The target is a bacterial NTP pyrophosphohydrolase.

Target sequence: MEENYIKRIRSLVGNEYIMVNATAVVIVNDSGEVLLEKRSDNNLWGLPGGLMELNETIKEAAIREVKEETNLDVCLTRFIGVFSNPFMRWKELDYAKVFTFAFTAKVIGGELKINDHESLEMKYFAYEELPPLHSIDTIEIIEQYYNFNKIMIEGEIYDG

Starting nanobody, numbered sequentially along the chain: QVQLVESGGGLVQAGGSLRLSCAASGSTVSDYYIGWYRQAPGKERELVAAITINGLRLYADSVKGRFTISRDNAKNTVYLQMNSLKPEDTAVYYCNFVDRYPRGPNEEDYDYWGKGTPVTVSS

Structure prediction before any mutation:
Amino acid sequence: MEENYIKRIRSLVGNEYIMVNATAVVIVNDSGEVLLEKRSDNNLWGLPGGLMELNETIKEAAIREVKEETNLDVCLTRFIGVFSNPFMRWKELDYAKVFTFAFTAKVIGGELKINDHESLEMKYFAYEELPPLHSIDTIEIIEQYYNFNKIMIEGEIYDG
Amino acid sequence: QVQLVESGGGLVQAGGSLRLSCAASGSTVSDYYIGWYRQAPGKERELVAAITINGLRLYADSVKGRFTISRDNAKNTVYLQMNSLKPEDTAVYYCNFVDRYPRGPNEEDYDYWGKGTPVTVSS
């Protein structure tokens, strides 16, 4: 089964500007370094995560993406917030606004390893030594994690 | 309407320094994610340095320790201080501002580019 949700939507609407949802997960080691993965398609670093599928909850998507990419079993611990990338492009025909739901997680099982051919490397980085990241929302998620312990919604701290 | 004007490029001997400036009008520099990019002839445009809205600074590995990005909110200007220049730094340098909360659906509403300033480093 190769067809995913975004490909199906594109077959219906072409290159119209659309909205999609994604998850991202901050996993830190005992030294407080964040786990990143380097993608083979662009050589840029990102958080474990990806686009949601229709038949899952947000939390299920986050846990599934971590398992698929890193082989780690995680439990989500905190909601960091909602982060948008207003203009994501994959190819000249794909234009999308991406809303990312970001969480922290703790490892509860599995062994870290590269689980597919799309990942070149996985590594923990200190905040002060972050490599080039693939998107601005990824940068903001990491900034929010290290500098704030409150929910952020598109640039605003939300404290109920 | 946001407009970006780069300056400070030119010819310099290897080992020398230049400071590039990107003056903005129609916007406030502290409201944007800001990047300096470069494009050498026959190469793709690459990120050199970026500064986030919160002041985190990011650098390509090829320039770490030699280049510093900064912003001056009073002058509404972003700088790239380039020290210990090498012939490999020869390129056209562009500044880029990204609107985190754009108001329209068009690409030109989301990010803005300067026209570029050429830098040539001779050996």

All structures and binding effects described here were computed, and none has been tested by experiment.

## Mutant 1: L58I

Put simply, L58I made the binder stick more tightly in the prediction. In CDR2, leucine had packed against the target's I139, and isoleucine kept that contact while adding the target's P132. The two side chains are equally large, but isoleucine branches closer to the backbone, a shape that probably suited this nonpolar patch. The mutant became the reference.

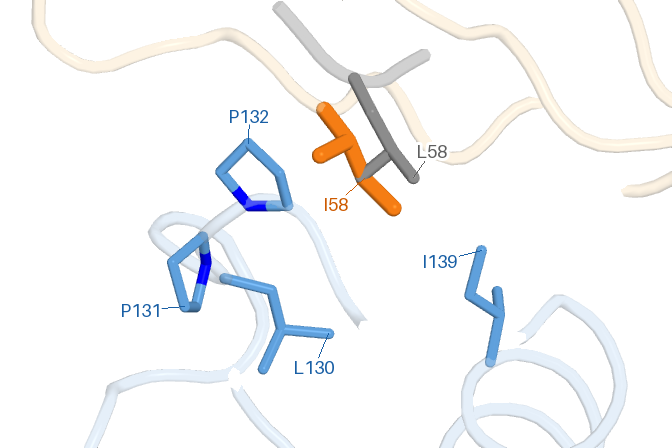
L58I beside target residues L130, P131, P132 and I139, with the old side chain gray, the new one orange and the target's residues blue. In every panel, a dashed line is a polar contact in that particular model; some don't hold up in repeat predictions, and the text doesn't count them.

## Mutant 2: V29I

Judged against the reference, the V29I mutant's predicted hold was neither firmer nor looser. Neither side chain at this CDR1 position made steady contact with the target, so the added carbon apparently had nothing to grip. V29 stayed.

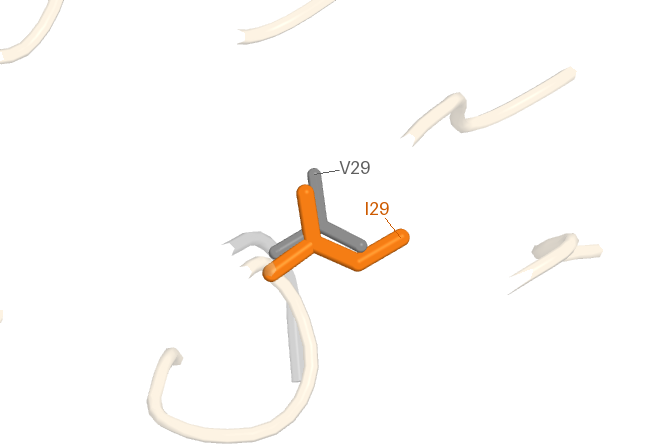
V29I, with no target residue close enough to be drawn.

## Mutant 3: Y110F

With Y110F, the binder underperformed the reference in the model. Both rings at this CDR3 position packed against the target's P86 and F87. Elsewhere, the binder's Y101 gained a hydrogen bond to the backbone of target G155, and its P105 met target Y17. These contacts did not explain the decline, although the edit suggested some role for the tyrosine hydroxyl. Y110 was retained.

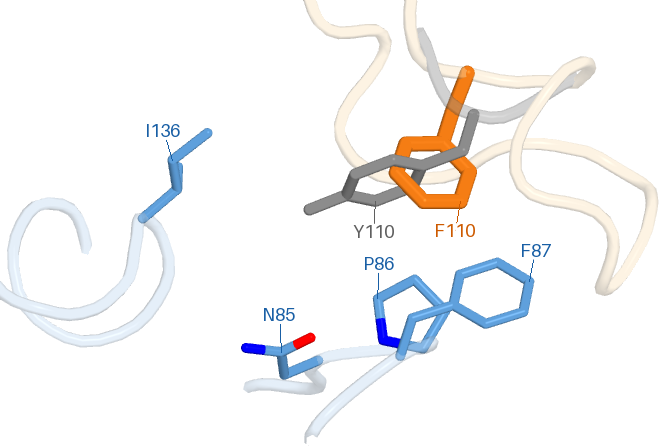
Y110F beside target residues N85, P86, F87 and I136.

## Mutant 4: Y33L

The Y33L mutant probably bound much worse, according to the prediction. In the reference, this CDR1 tyrosine packed against the target's I136 and E140 and hydrogen-bonded to its E140 and E143. Leucine touched the target's I136 and I139 but had no way to make those bonds. The binder's R100 also lost contact with target D137, while its Y101 gained the bond to target G155. The site seemed to need both a nonpolar surface and a donor for the glutamates, and Y33 stayed.

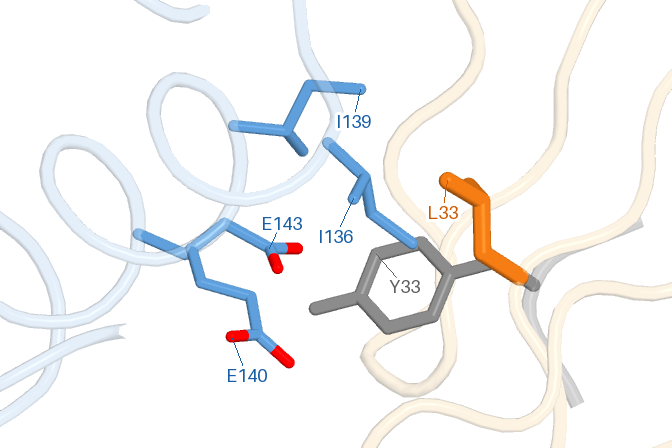
Y33L beside target residues I136, I139, E140 and E143.

## Mutant 5: V98P

When V98P was modeled, the complex was greatly destabilized. Valine, at the base of CDR3, had rested on the target's I136, whereas proline made no steady contact. The binder's R100 lost its hydrogen bond to the backbone of target S84 and its packing on target D137, and the binder's I58 came off target I139. New contacts from binder Y101, P102 and P105 to target G155, P86 and Y17, respectively, did not compensate. Proline restricts the backbone and lacks an amide hydrogen, so it may have shifted the whole loop. The edit was dropped.

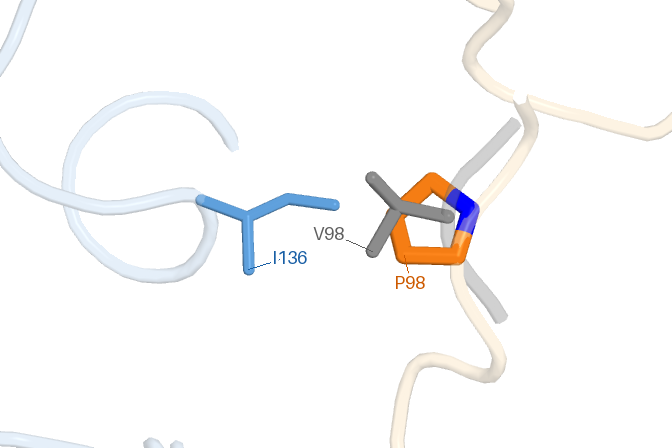
V98P beside target residue I136.

## Mutant 6: R103P

R103P made the binder stick more tightly in the model. Neither residue at this CDR3 position touched the target steadily, so contacts offered no explanation. Proline may have stiffened the loop in a shape suited to binding. The mutant became the reference, now carrying L58I and R103P.

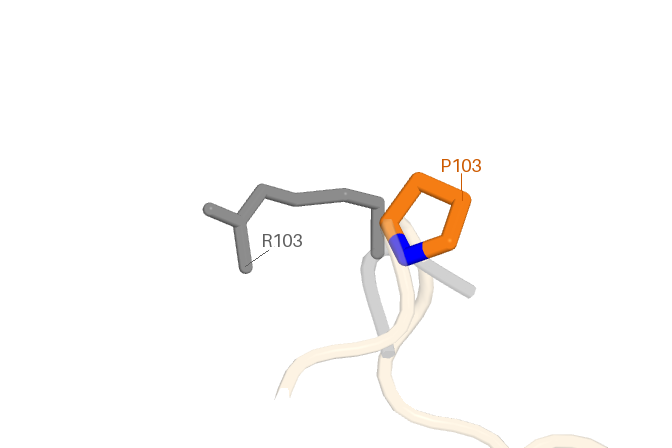
R103P, with no target residue close enough to be drawn.

## Mutant 7: Y110W

Against the new reference, the Y110W mutant's predicted hold was looser. Tryptophan still packed on the target's P86 and F87, but the salt bridge between binder E107 and target R89 disappeared. The larger ring may have displaced that part of CDR3. Together with Y110F, this suggested that an aromatic ring alone was not enough to match tyrosine, which stayed.

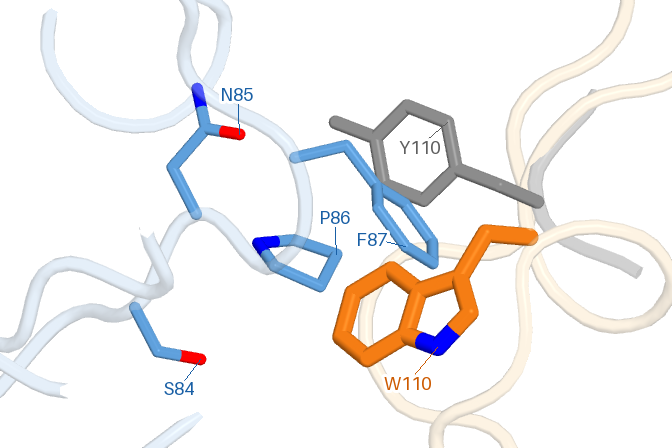
Y110W beside target residues S84, N85, P86 and F87.

## Mutant 8: L56F

With L56F, the binder fell far short of the reference in the prediction. The CDR2 leucine had packed against the target's Y127. The mutant could not be placed reliably on the target, so its contacts were unknown. Phenylalanine is also nonpolar, but it may have been too large for the space. L56 was kept.

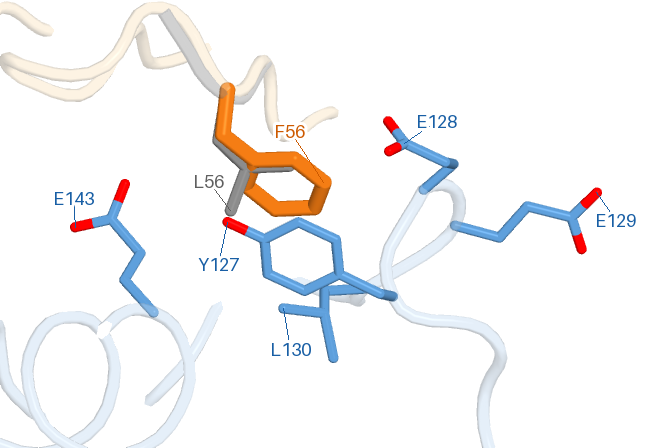
L56F laid onto the earlier design's pose, beside target residues Y127, E128, E129, L130 and E143.

## Mutant 9: Y101L

The Y101L mutant was predicted to bind much worse. This CDR3 tyrosine had hydrogen-bonded to the target's E140 and lain against its E154 and G155. Leucine kept only the E154 contact, although binder P102 and P105 picked up target P86 and Y17, respectively. As at binder position 33, losing both the broad ring and the bond to glutamate was the likely cost. The edit was not carried forward.

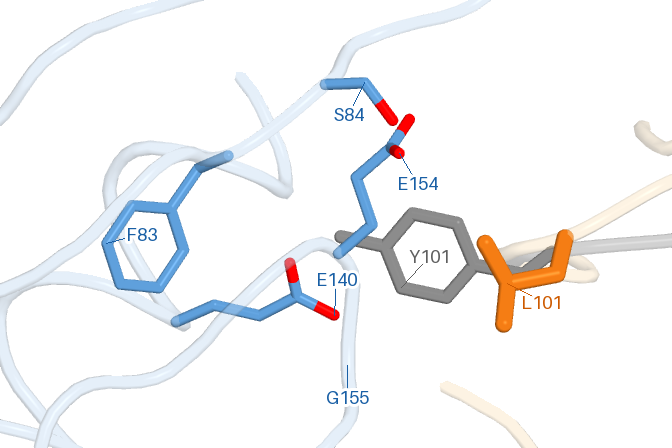
Y101L beside target residues F83, S84, E140, E154 and G155.

## Mutant 10: P105K

When P105K was modeled, the complex was stabilized. Proline and lysine at this CDR3 position each only grazed the target's F87, leaving the gain unexplained by contacts. A freer backbone, or a positive charge near a largely acidic target, might have helped. P105K joined L58I and R103P in the reference.

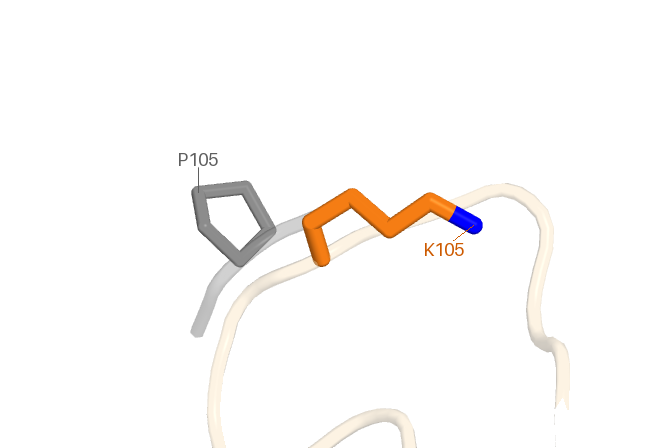
P105K, with no target residue close enough to be drawn.

## Mutant 11: Y110E

Y110E left the binder sticking far less tightly in the prediction. Tyrosine had covered the target's P86 and F87, and with glutamate no trustworthy binding arrangement emerged. A charged carboxylate is a poor partner for those nonpolar rings, which could explain why it fared worse than either aromatic replacement. Y110 again stayed.

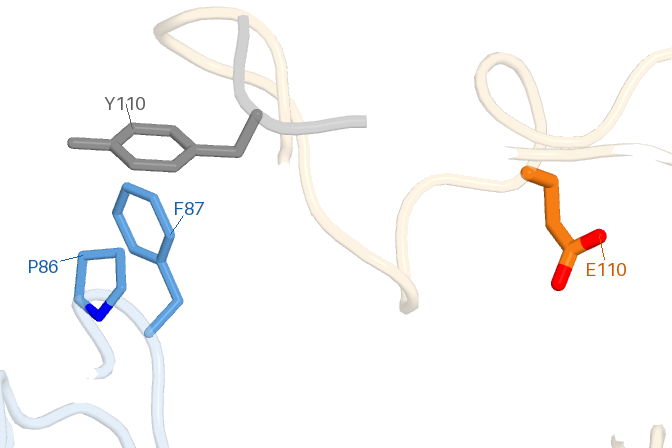
Y110E laid onto the earlier design's pose, beside target residues P86 and F87.

## Mutant 12: I58V

Compared with the reference, the I58V mutant's computed hold was much looser. Isoleucine by now touched the target's P131, P132 and I139. Valine, one carbon shorter, kept both prolines but lost I139. Leucine had reached I139 without the prolines, so the position seemed to need both early branching and sufficient length. I58 remained.

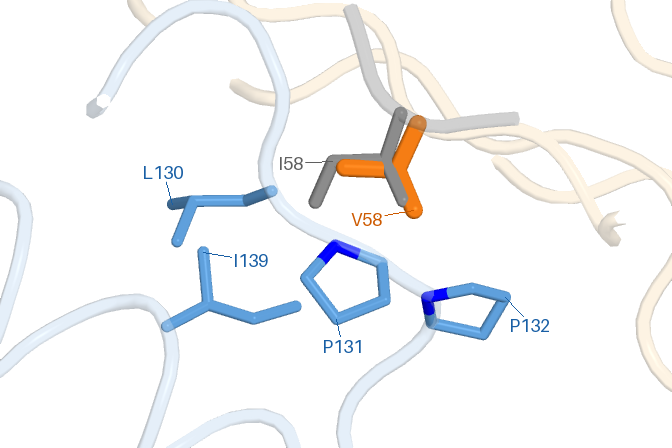
I58V beside target residues L130, P131, P132 and I139.

## Mutant 13: E107D

With E107D, the modeled binder underperformed the reference. This CDR3 glutamate had packed on the target's F87 and formed a salt bridge with its R89. Aspartate lost the bridge and only brushed F87. The charge was unchanged, so the shorter reach was the likely cause. E107 was retained.

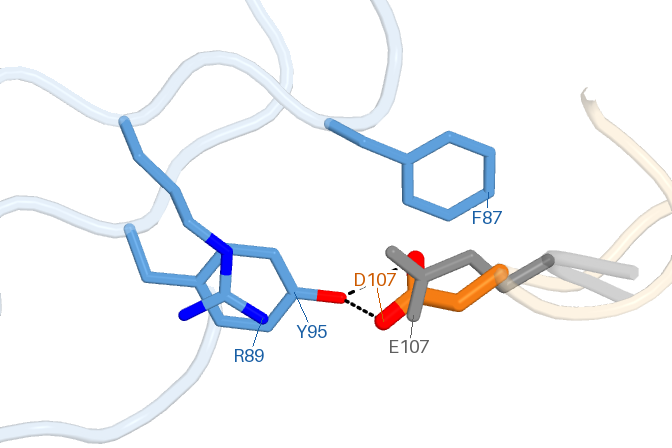
E107D beside target residues F87, R89 and Y95.

## Mutant 14: N54R

The N54R mutant was predicted to bind about equally well. In CDR2, asparagine had packed against the target's E143 and hydrogen-bonded to it. Arginine, despite its positive charge, formed no salt bridge there and lay against the target's F148 instead. The new contact may have offset the lost ones, and the reference kept N54.

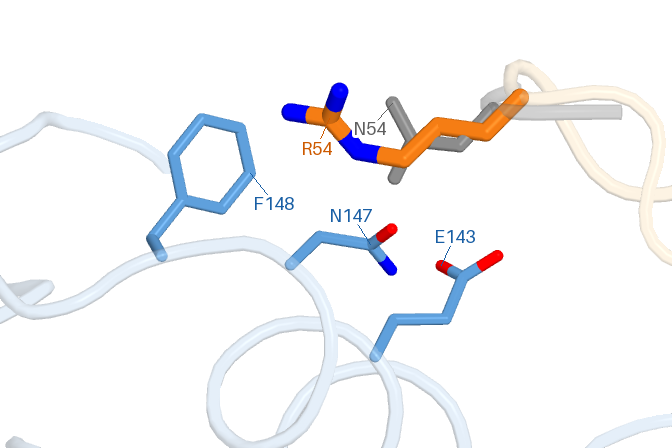
N54R beside target residues E143, N147 and F148.

## Mutant 15: L56R

When L56R was modeled, the complex was strongly destabilized. Leucine had rested on the target's Y127, and the mutant could not be positioned with any certainty. Arginine and phenylalanine differ in chemistry but are both larger than leucine, so crowding was a plausible shared cause. L56 stayed.

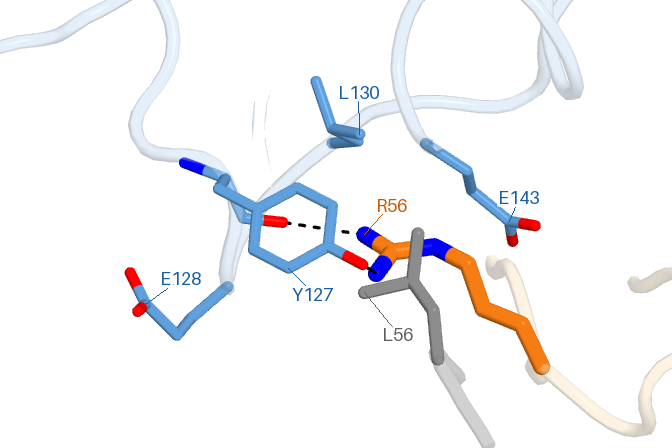
L56R laid onto the earlier design's pose, beside target residues Y127, E128, L130 and E143.

## The resulting design

The best design was mutant 10, carrying L58I, R103P and P105K. It was predicted to bind far better than the starting nanobody, and its interface was modeled with confidence.

Final sequence: QVQLVESGGGLVQAGGSLRLSCAASGSTVSDYYIGWYRQAPGKERELVAAITINGLRIYADSVKGRFTISRDNAKNTVYLQMNSLKPEDTAVYYCNFVDRYPPGKNEEDYDYWGKGTPVTVSS

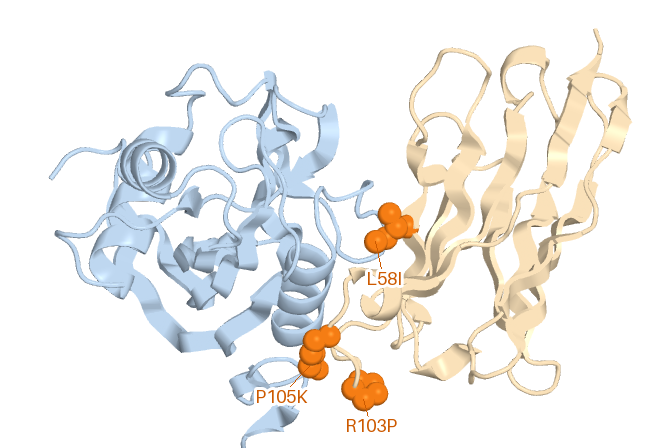
The whole final complex, with the target pale blue, the binder pale orange and the side chains that differ from the start as orange spheres.

## What the target wanted from a binder

The predictions favored hydrogen-bond donors around the target's E140 and E143, especially the binder's Y33 and Y101, whose rings also supplied packing. Binder T52 bonded to target E143, and binder R100 formed a salt bridge with target E140, but neither was varied. Binder position 54 accepted asparagine or arginine.

Nonpolar sites favored a close fit: binder I58 against target P131, P132 and I139, binder V98 against target I136, and binder L56 against target Y127. Around the target's P86, F87 and R89, the models preferred tyrosine at binder position 110 and the full reach of glutamate at 107. Binder P103 and K105 helped with little or no direct contact.

The predictions argued against replacing the binder's interface tyrosines, shortening its side chains at 58 or 107, enlarging the one at 56, or placing proline at 98.